# Designing a nanobody against a DUF296 protein

The target was the DUF296 domain-containing protein from Caldisphaera sp.

Target sequence: MKHRIDKNFIIAKLDKDEDLMFQLENLAVLYNINAGIILTGIGMLKNFEVGYFNGSNYDSININERYELVSMHGSITKNEPRLHIHVGLASPKKELIGGHLIRATVDPLVELTILKIDGSFSRVYNPETNLKEFDPVI

Starting nanobody, numbered sequentially along the chain: QVQLVESGGGLVQAGGSLRLSCVVSGSIFNDYDTGWYRQAPGKQRELVAAITIYGKISYVDSVKGRFTISKDNAKKTVYLQMNSLKPEDTADYFCNLTRGYSLPPLVWGQGTQVTVSS

The two are predicted to dock like this:
């Protein structure tokens, strides 16, 4: 992975066979990101899992083939889960699928831009939704 | 019911080595990613090393080449071999079960303290 910061923008290029979610955690530690917004992510992914929240758990699919990463957006918080990311992925037939990103491997590359915001974001458990919900205030 | 018990921490001089162990009780060990986290006093808990259910291993840059994560599925145990220890590695070390880092960790253990003296 190659990366730098320009003002509050963290720009990264991930290489083949890197773990996307792990490298996002690594960037959050390296740049002390306690509040972040994933502005863009483009490239290709393989061995990925995307889910749909059914009210209790994530119903997910695993795809081992390489897909085009056409959209990637999310938030980074100070506490777990630090990453909340949704993706759009295009098959070799150009059919679009997507959802809550659980895991992915980079192949051949991903280009990322993250906006680092001063202060912190939190995840706060809500028993009504059974989710640790985004809180931009605490 | 899942429980995690970390062990193998202690006091060591800089340049030394420690091997941490994490024993996971329950039947779900093989269904989750495993990782080692650390938390220094007054700091946030940070991911250090991980193994996915597919066997993909990742390290943060600060420990790469010094730390080795491994697991034994039969013993339901995750290991962290820590070599060339530095004072900045001083922290409480925790293992956890998770699914892809985008979901809440299933449960936290008590951790094991590592202190690296200069």

All structures and binding effects described here were predicted by computer, and none was measured in a laboratory.

## CDR2 and the middle of CDR3

The first mutant, Y59W in CDR2, left predicted affinity about the same. Both aromatic side chains only grazed target F22, so the larger ring apparently had little to add. The starting sequence remained the working design.

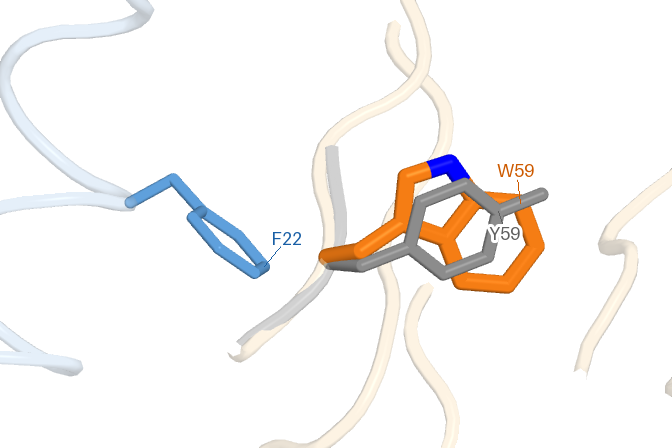
Y59W near target F22, with the old side chain in gray, the new one in orange and the target in blue. Throughout, dashed lines are the polar contacts of just the one model drawn; the text counts only contacts that most of the models share.

Y101E and L103V, together in CDR3, were predicted to impair binding severely. Binder Y101 had rested against target M21 and F22, and binder L103 against target Y58. The mutant could not be placed reliably and was dropped. Lost hydrophobic packing is a plausible cause, though neither replacement can be singled out.

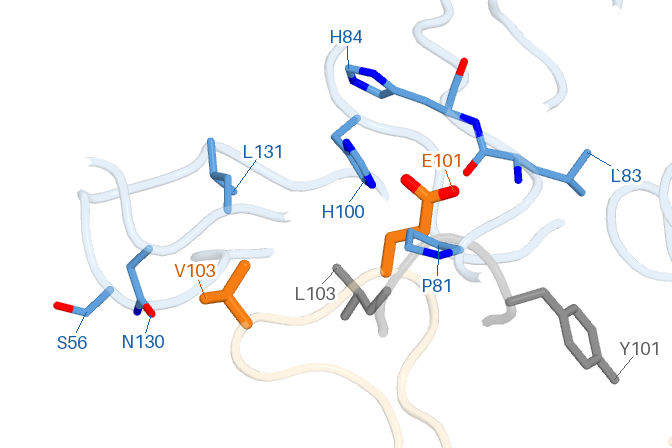
Y101E and L103V overlaid on the earlier pose, near target P81, H100 and L131.

G100T in CDR3 had a strongly positive predicted effect and entered the working design. Glycine had brushed target I102 and R103, while threonine made no lasting contact. The nanobody shifted, bringing its Y101 from target M21 onto Y58 and I102, although its R99 lost a salt bridge to target E49. The benefit was probably indirect.

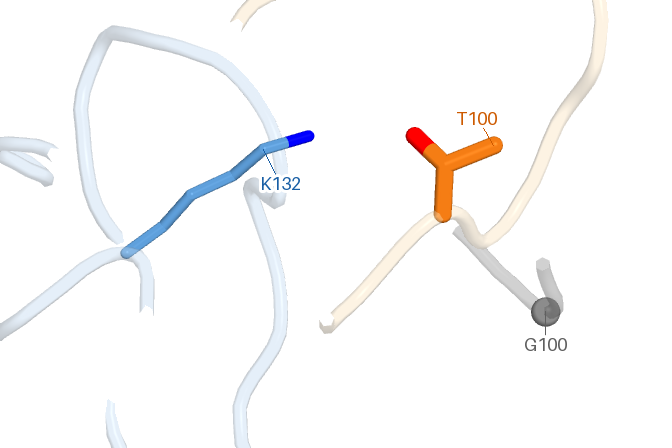
G100T near target K132, with the old binder overlaid on the new pose.

## CDR1 and the end of CDR2

With D31S in CDR1, predicted affinity was much lower, and the replacement was discarded. The aspartate had no persistent target partner and the mutant had no dependable pose, so the contacts do not explain the loss.

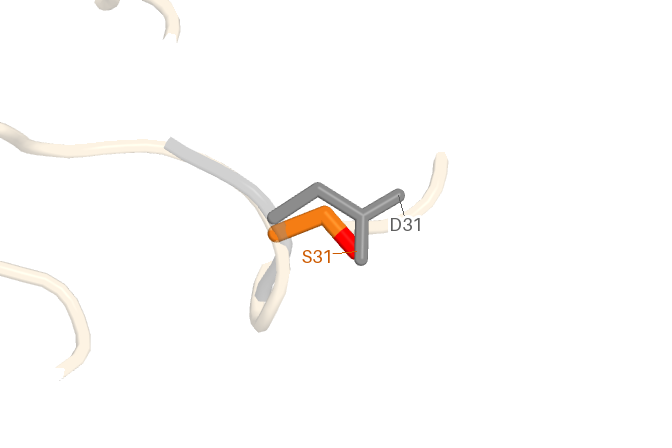
D31S overlaid on the earlier pose, with no target residue close enough to draw.

Y59E in CDR2 was predicted to impair binding and was set aside. Glutamate skimmed target F22 as tyrosine had. Farther away, binder Q44 lost hydrogen bonds to target N32 and R82, and binder Y101 left target I102, which may have outweighed some new packing elsewhere.

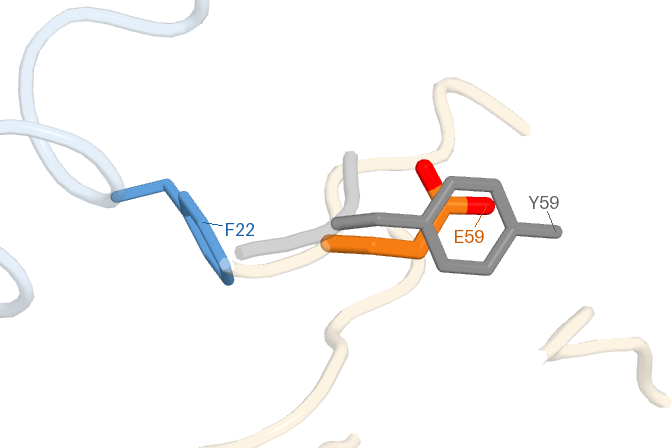
Y59E beside target F22.

## The CDR3 backbone and the contacts around it

Y32N in CDR1, with T98L and T100G in CDR3, was predicted to improve binding, and all three joined the working design. Binder positions 32 and 98 made no stable contact before or after, but the restored G100 formed a backbone hydrogen bond to target H100. Since threonine had earlier beaten glycine here, the gain may have depended on the accompanying replacements.

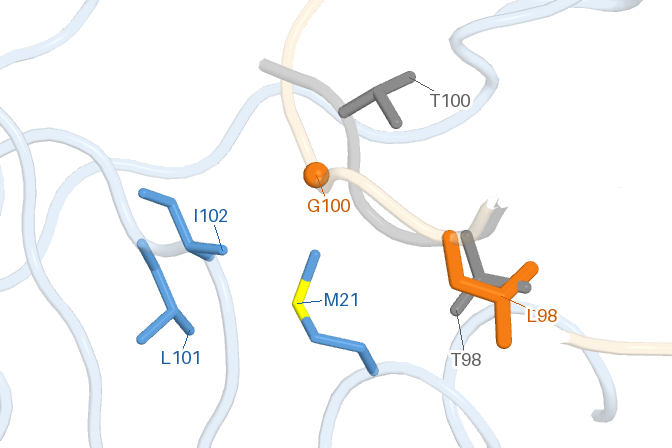
T100G and T98L near target M21, L101 and I102, with the old binder overlaid on the new pose.

The predicted effect of S58G in CDR2 was strongly negative, so serine stayed. It had lain against target F22, and the mutant found no convincing placement. Glycine may have removed useful packing or loosened the backbone.

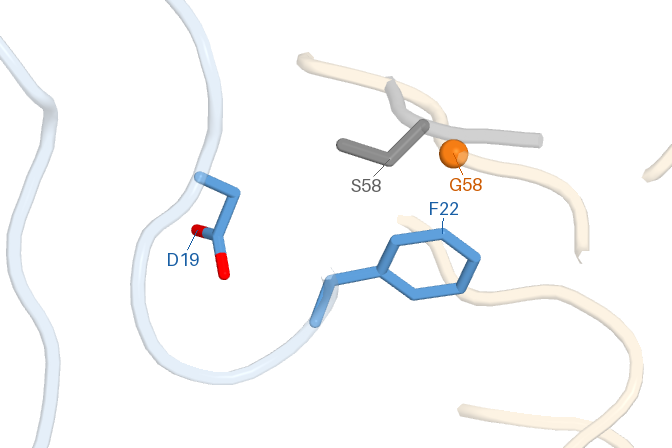
S58G near target D19 and F22.

Combining D33E in CDR1 with Y101R in CDR3 made predicted affinity far lower, and neither was kept. Binder D33 had formed a salt bridge with target R103, while binder Y101 had leaned on target Y58 and H100. No reliable pose emerged. The longer acid may have fitted poorly, or arginine may have been a poor substitute for the ring.

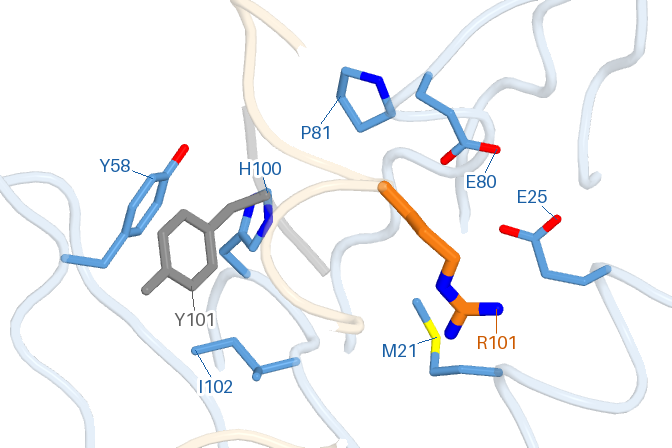
Y101R overlaid on the earlier pose, near target Y58, H100 and I102.

## The CDR loops across the target face

I28V in CDR1 plus Y59E in CDR2 gave higher predicted affinity and became the working design. Binder position 28 had no steady contact either way, and E59 lightly touched target N26 as well as F22. The pose shifted: the backbone of binder D31 gained hydrogen bonds to target N47 and R103, while binder D33 lost its salt bridge. Y59E alone had been unfavorable, so I28V or the intervening replacements probably mattered.

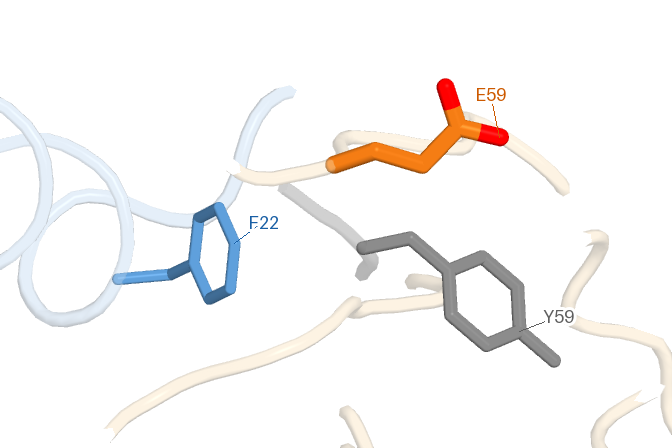
Y59E next to target F22.

Y101F in CDR3 had a negative predicted effect, and tyrosine was retained. Both rings sat against target Y58 and P81, but phenylalanine lacks the hydroxyl that had bonded to the backbone of target K132. The nanobody also moved, losing its D31 hydrogen bonds. The hydroxyl may therefore have helped anchor the pose.

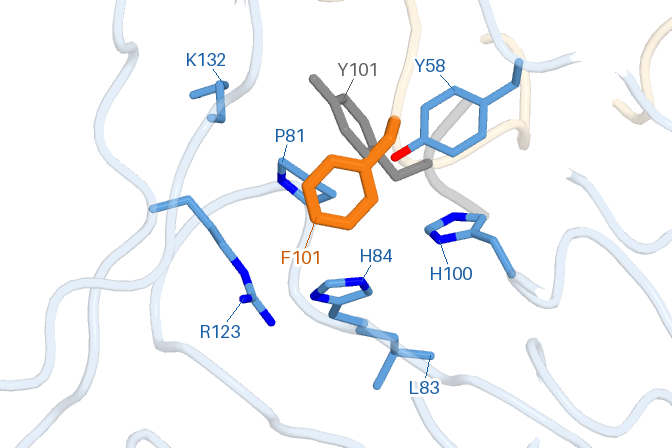
Y101F among target Y58, P81, H100 and K132.

S58Y in CDR2 and P104Q in CDR3 were together predicted to impair binding greatly, and both were rejected. Binder S58 had touched target F22 and hydrogen-bonded to Q23, while binder P104 had met target N57. The mutant's position was uncertain, leaving crowding by tyrosine and lost proline rigidity as possible explanations.

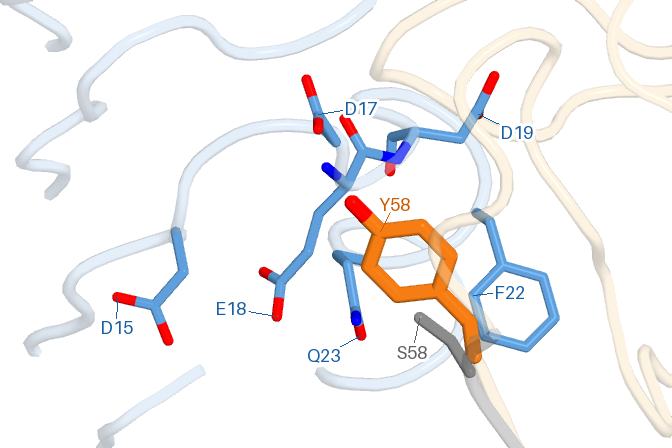
S58Y overlaid on the earlier pose, near target D19, F22 and Q23.

For Y54Q and K56R in CDR2, joined by L103Q in CDR3, predicted affinity was much lower. Binder Y54 had contacted target D17, K46, N47 and T105; binder K56 had lain along target D17 and E18; and binder L103 had nestled against target N57 and Y58. The mutant lacked a trustworthy pose and was dropped. Flexible, polar glutamines may have packed less well, but the individual effects are unknown.

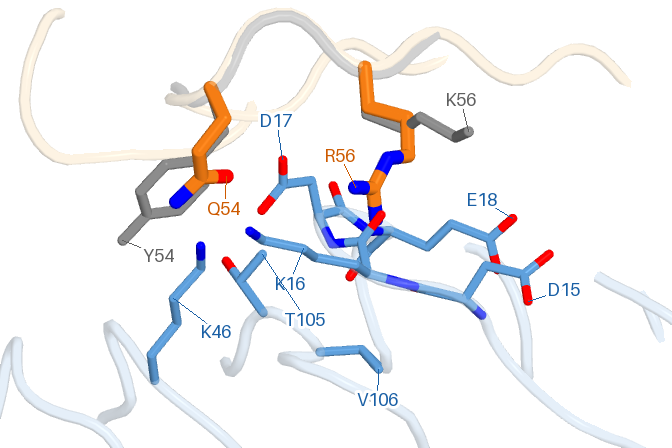
K56R and Y54Q overlaid on the earlier pose, near target D17, E18, K46 and T105.

## Around target D19 and F22

D33S in CDR1 had an essentially neutral predicted effect and was not adopted. Aspartate had sat near the like-charged target D19 while hydrogen-bonding to target T105. Serine bonded to D19 instead, so relief of repulsion may have been offset by the lost T105 bond.

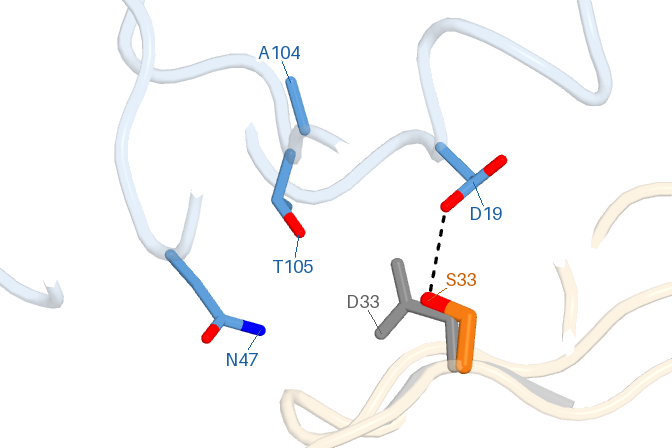
D33S near target D19, N47 and T105.

I53V in CDR2 with L98I in CDR3 left predicted affinity roughly unchanged, and the working design stood. Binder position 53 still only brushed target N47, and isoleucine kept the packing against target D19 and F22 that leucine had by now acquired. Similar hydrophobic side chains seemed to serve equally well.

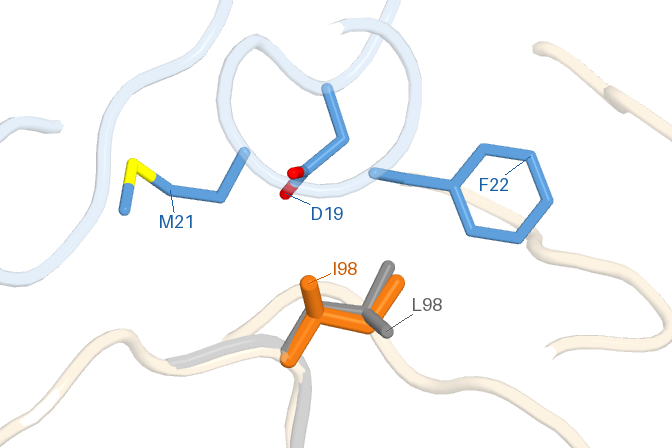
L98I near target D19, M21 and F22.

T52H in CDR2 with L98A in CDR3 had a large negative predicted effect and was discarded. In a shifted pose, histidine touched target D19 and F22 but lacked threonine's hydrogen bond to the target D17 backbone. Alanine lost leucine's packing altogether. Either loss could have contributed.

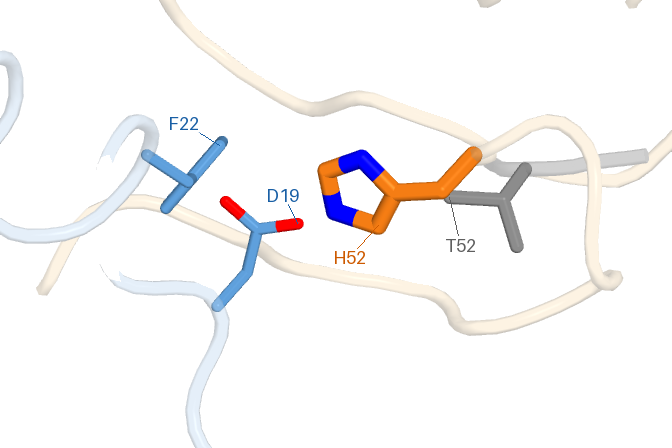
T52H near target D19 and F22, with the old binder overlaid on the new pose.

## CDR3 beside target N57 and Y58

P104E was predicted to impair binding sharply, so proline stayed. Its ring had rested on target N57, whereas glutamate found no consistent partner. Neighboring binder L103 gained other packing but lost its backbone hydrogen bond with target Y58, suggesting that proline had held the loop in a useful shape.

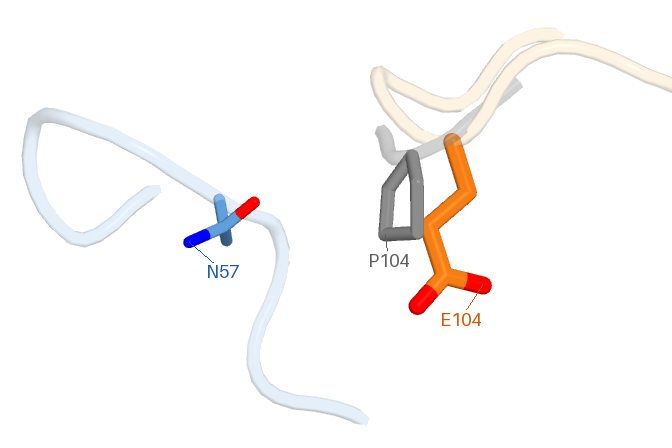
P104E beside target N57.

## What this target wants

The best design carried I28V, Y32N, Y59E and T98L, with a confidently modelled interface and much higher predicted affinity than the start.

Final sequence: QVQLVESGGGLVQAGGSLRLSCVVSGSVFNDNDTGWYRQAPGKQRELVAAITIYGKISEVDSVKGRFTISKDNAKKTVYLQMNSLKPEDTADYFCNLLRGYSLPPLVWGQGTQVTVSS

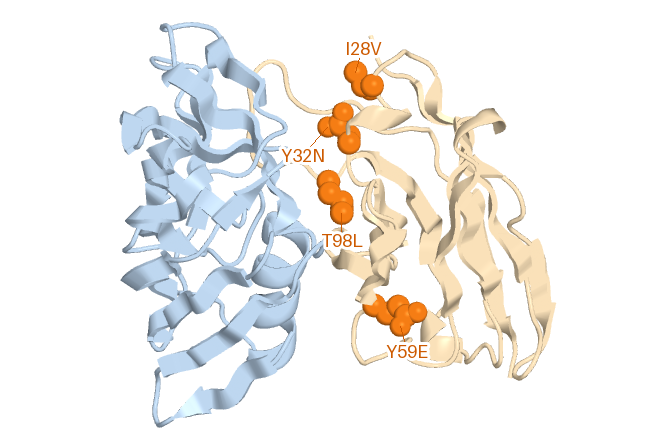
The final complex, with the target in pale blue, the binder in pale orange and side chains that differ from the start as orange spheres.

In CDR3, the predictions favor tyrosine at 101, offering a ring to target Y58 and P81 and a hydroxyl to the target K132 backbone. They also favor proline at 104 and a bulky aliphatic residue at 98, facing target D19 and F22. In the final model, binder G100 and L103 added backbone hydrogen bonds, and binder R99 paired with target E49.

In CDR2, the predictions favor a small serine at 58, beside target F22 and Q23. Polar T52, aromatic Y54 and basic K56 covered the target's acidic D17 to D19 stretch, though they were only replaced in combinations. In CDR1, aspartate was preferred at 31, while position 33 accepted aspartate or serine.

The predictions argue against glycine at binder position 58, phenylalanine at 101 and glutamate at 104. Combined replacements also cast doubt on charge at 101, bulk at 52 or 58, and alanine at 98. Every gain involved residues with little direct contact, so each replacement is best judged by how the whole nanobody settles on the target.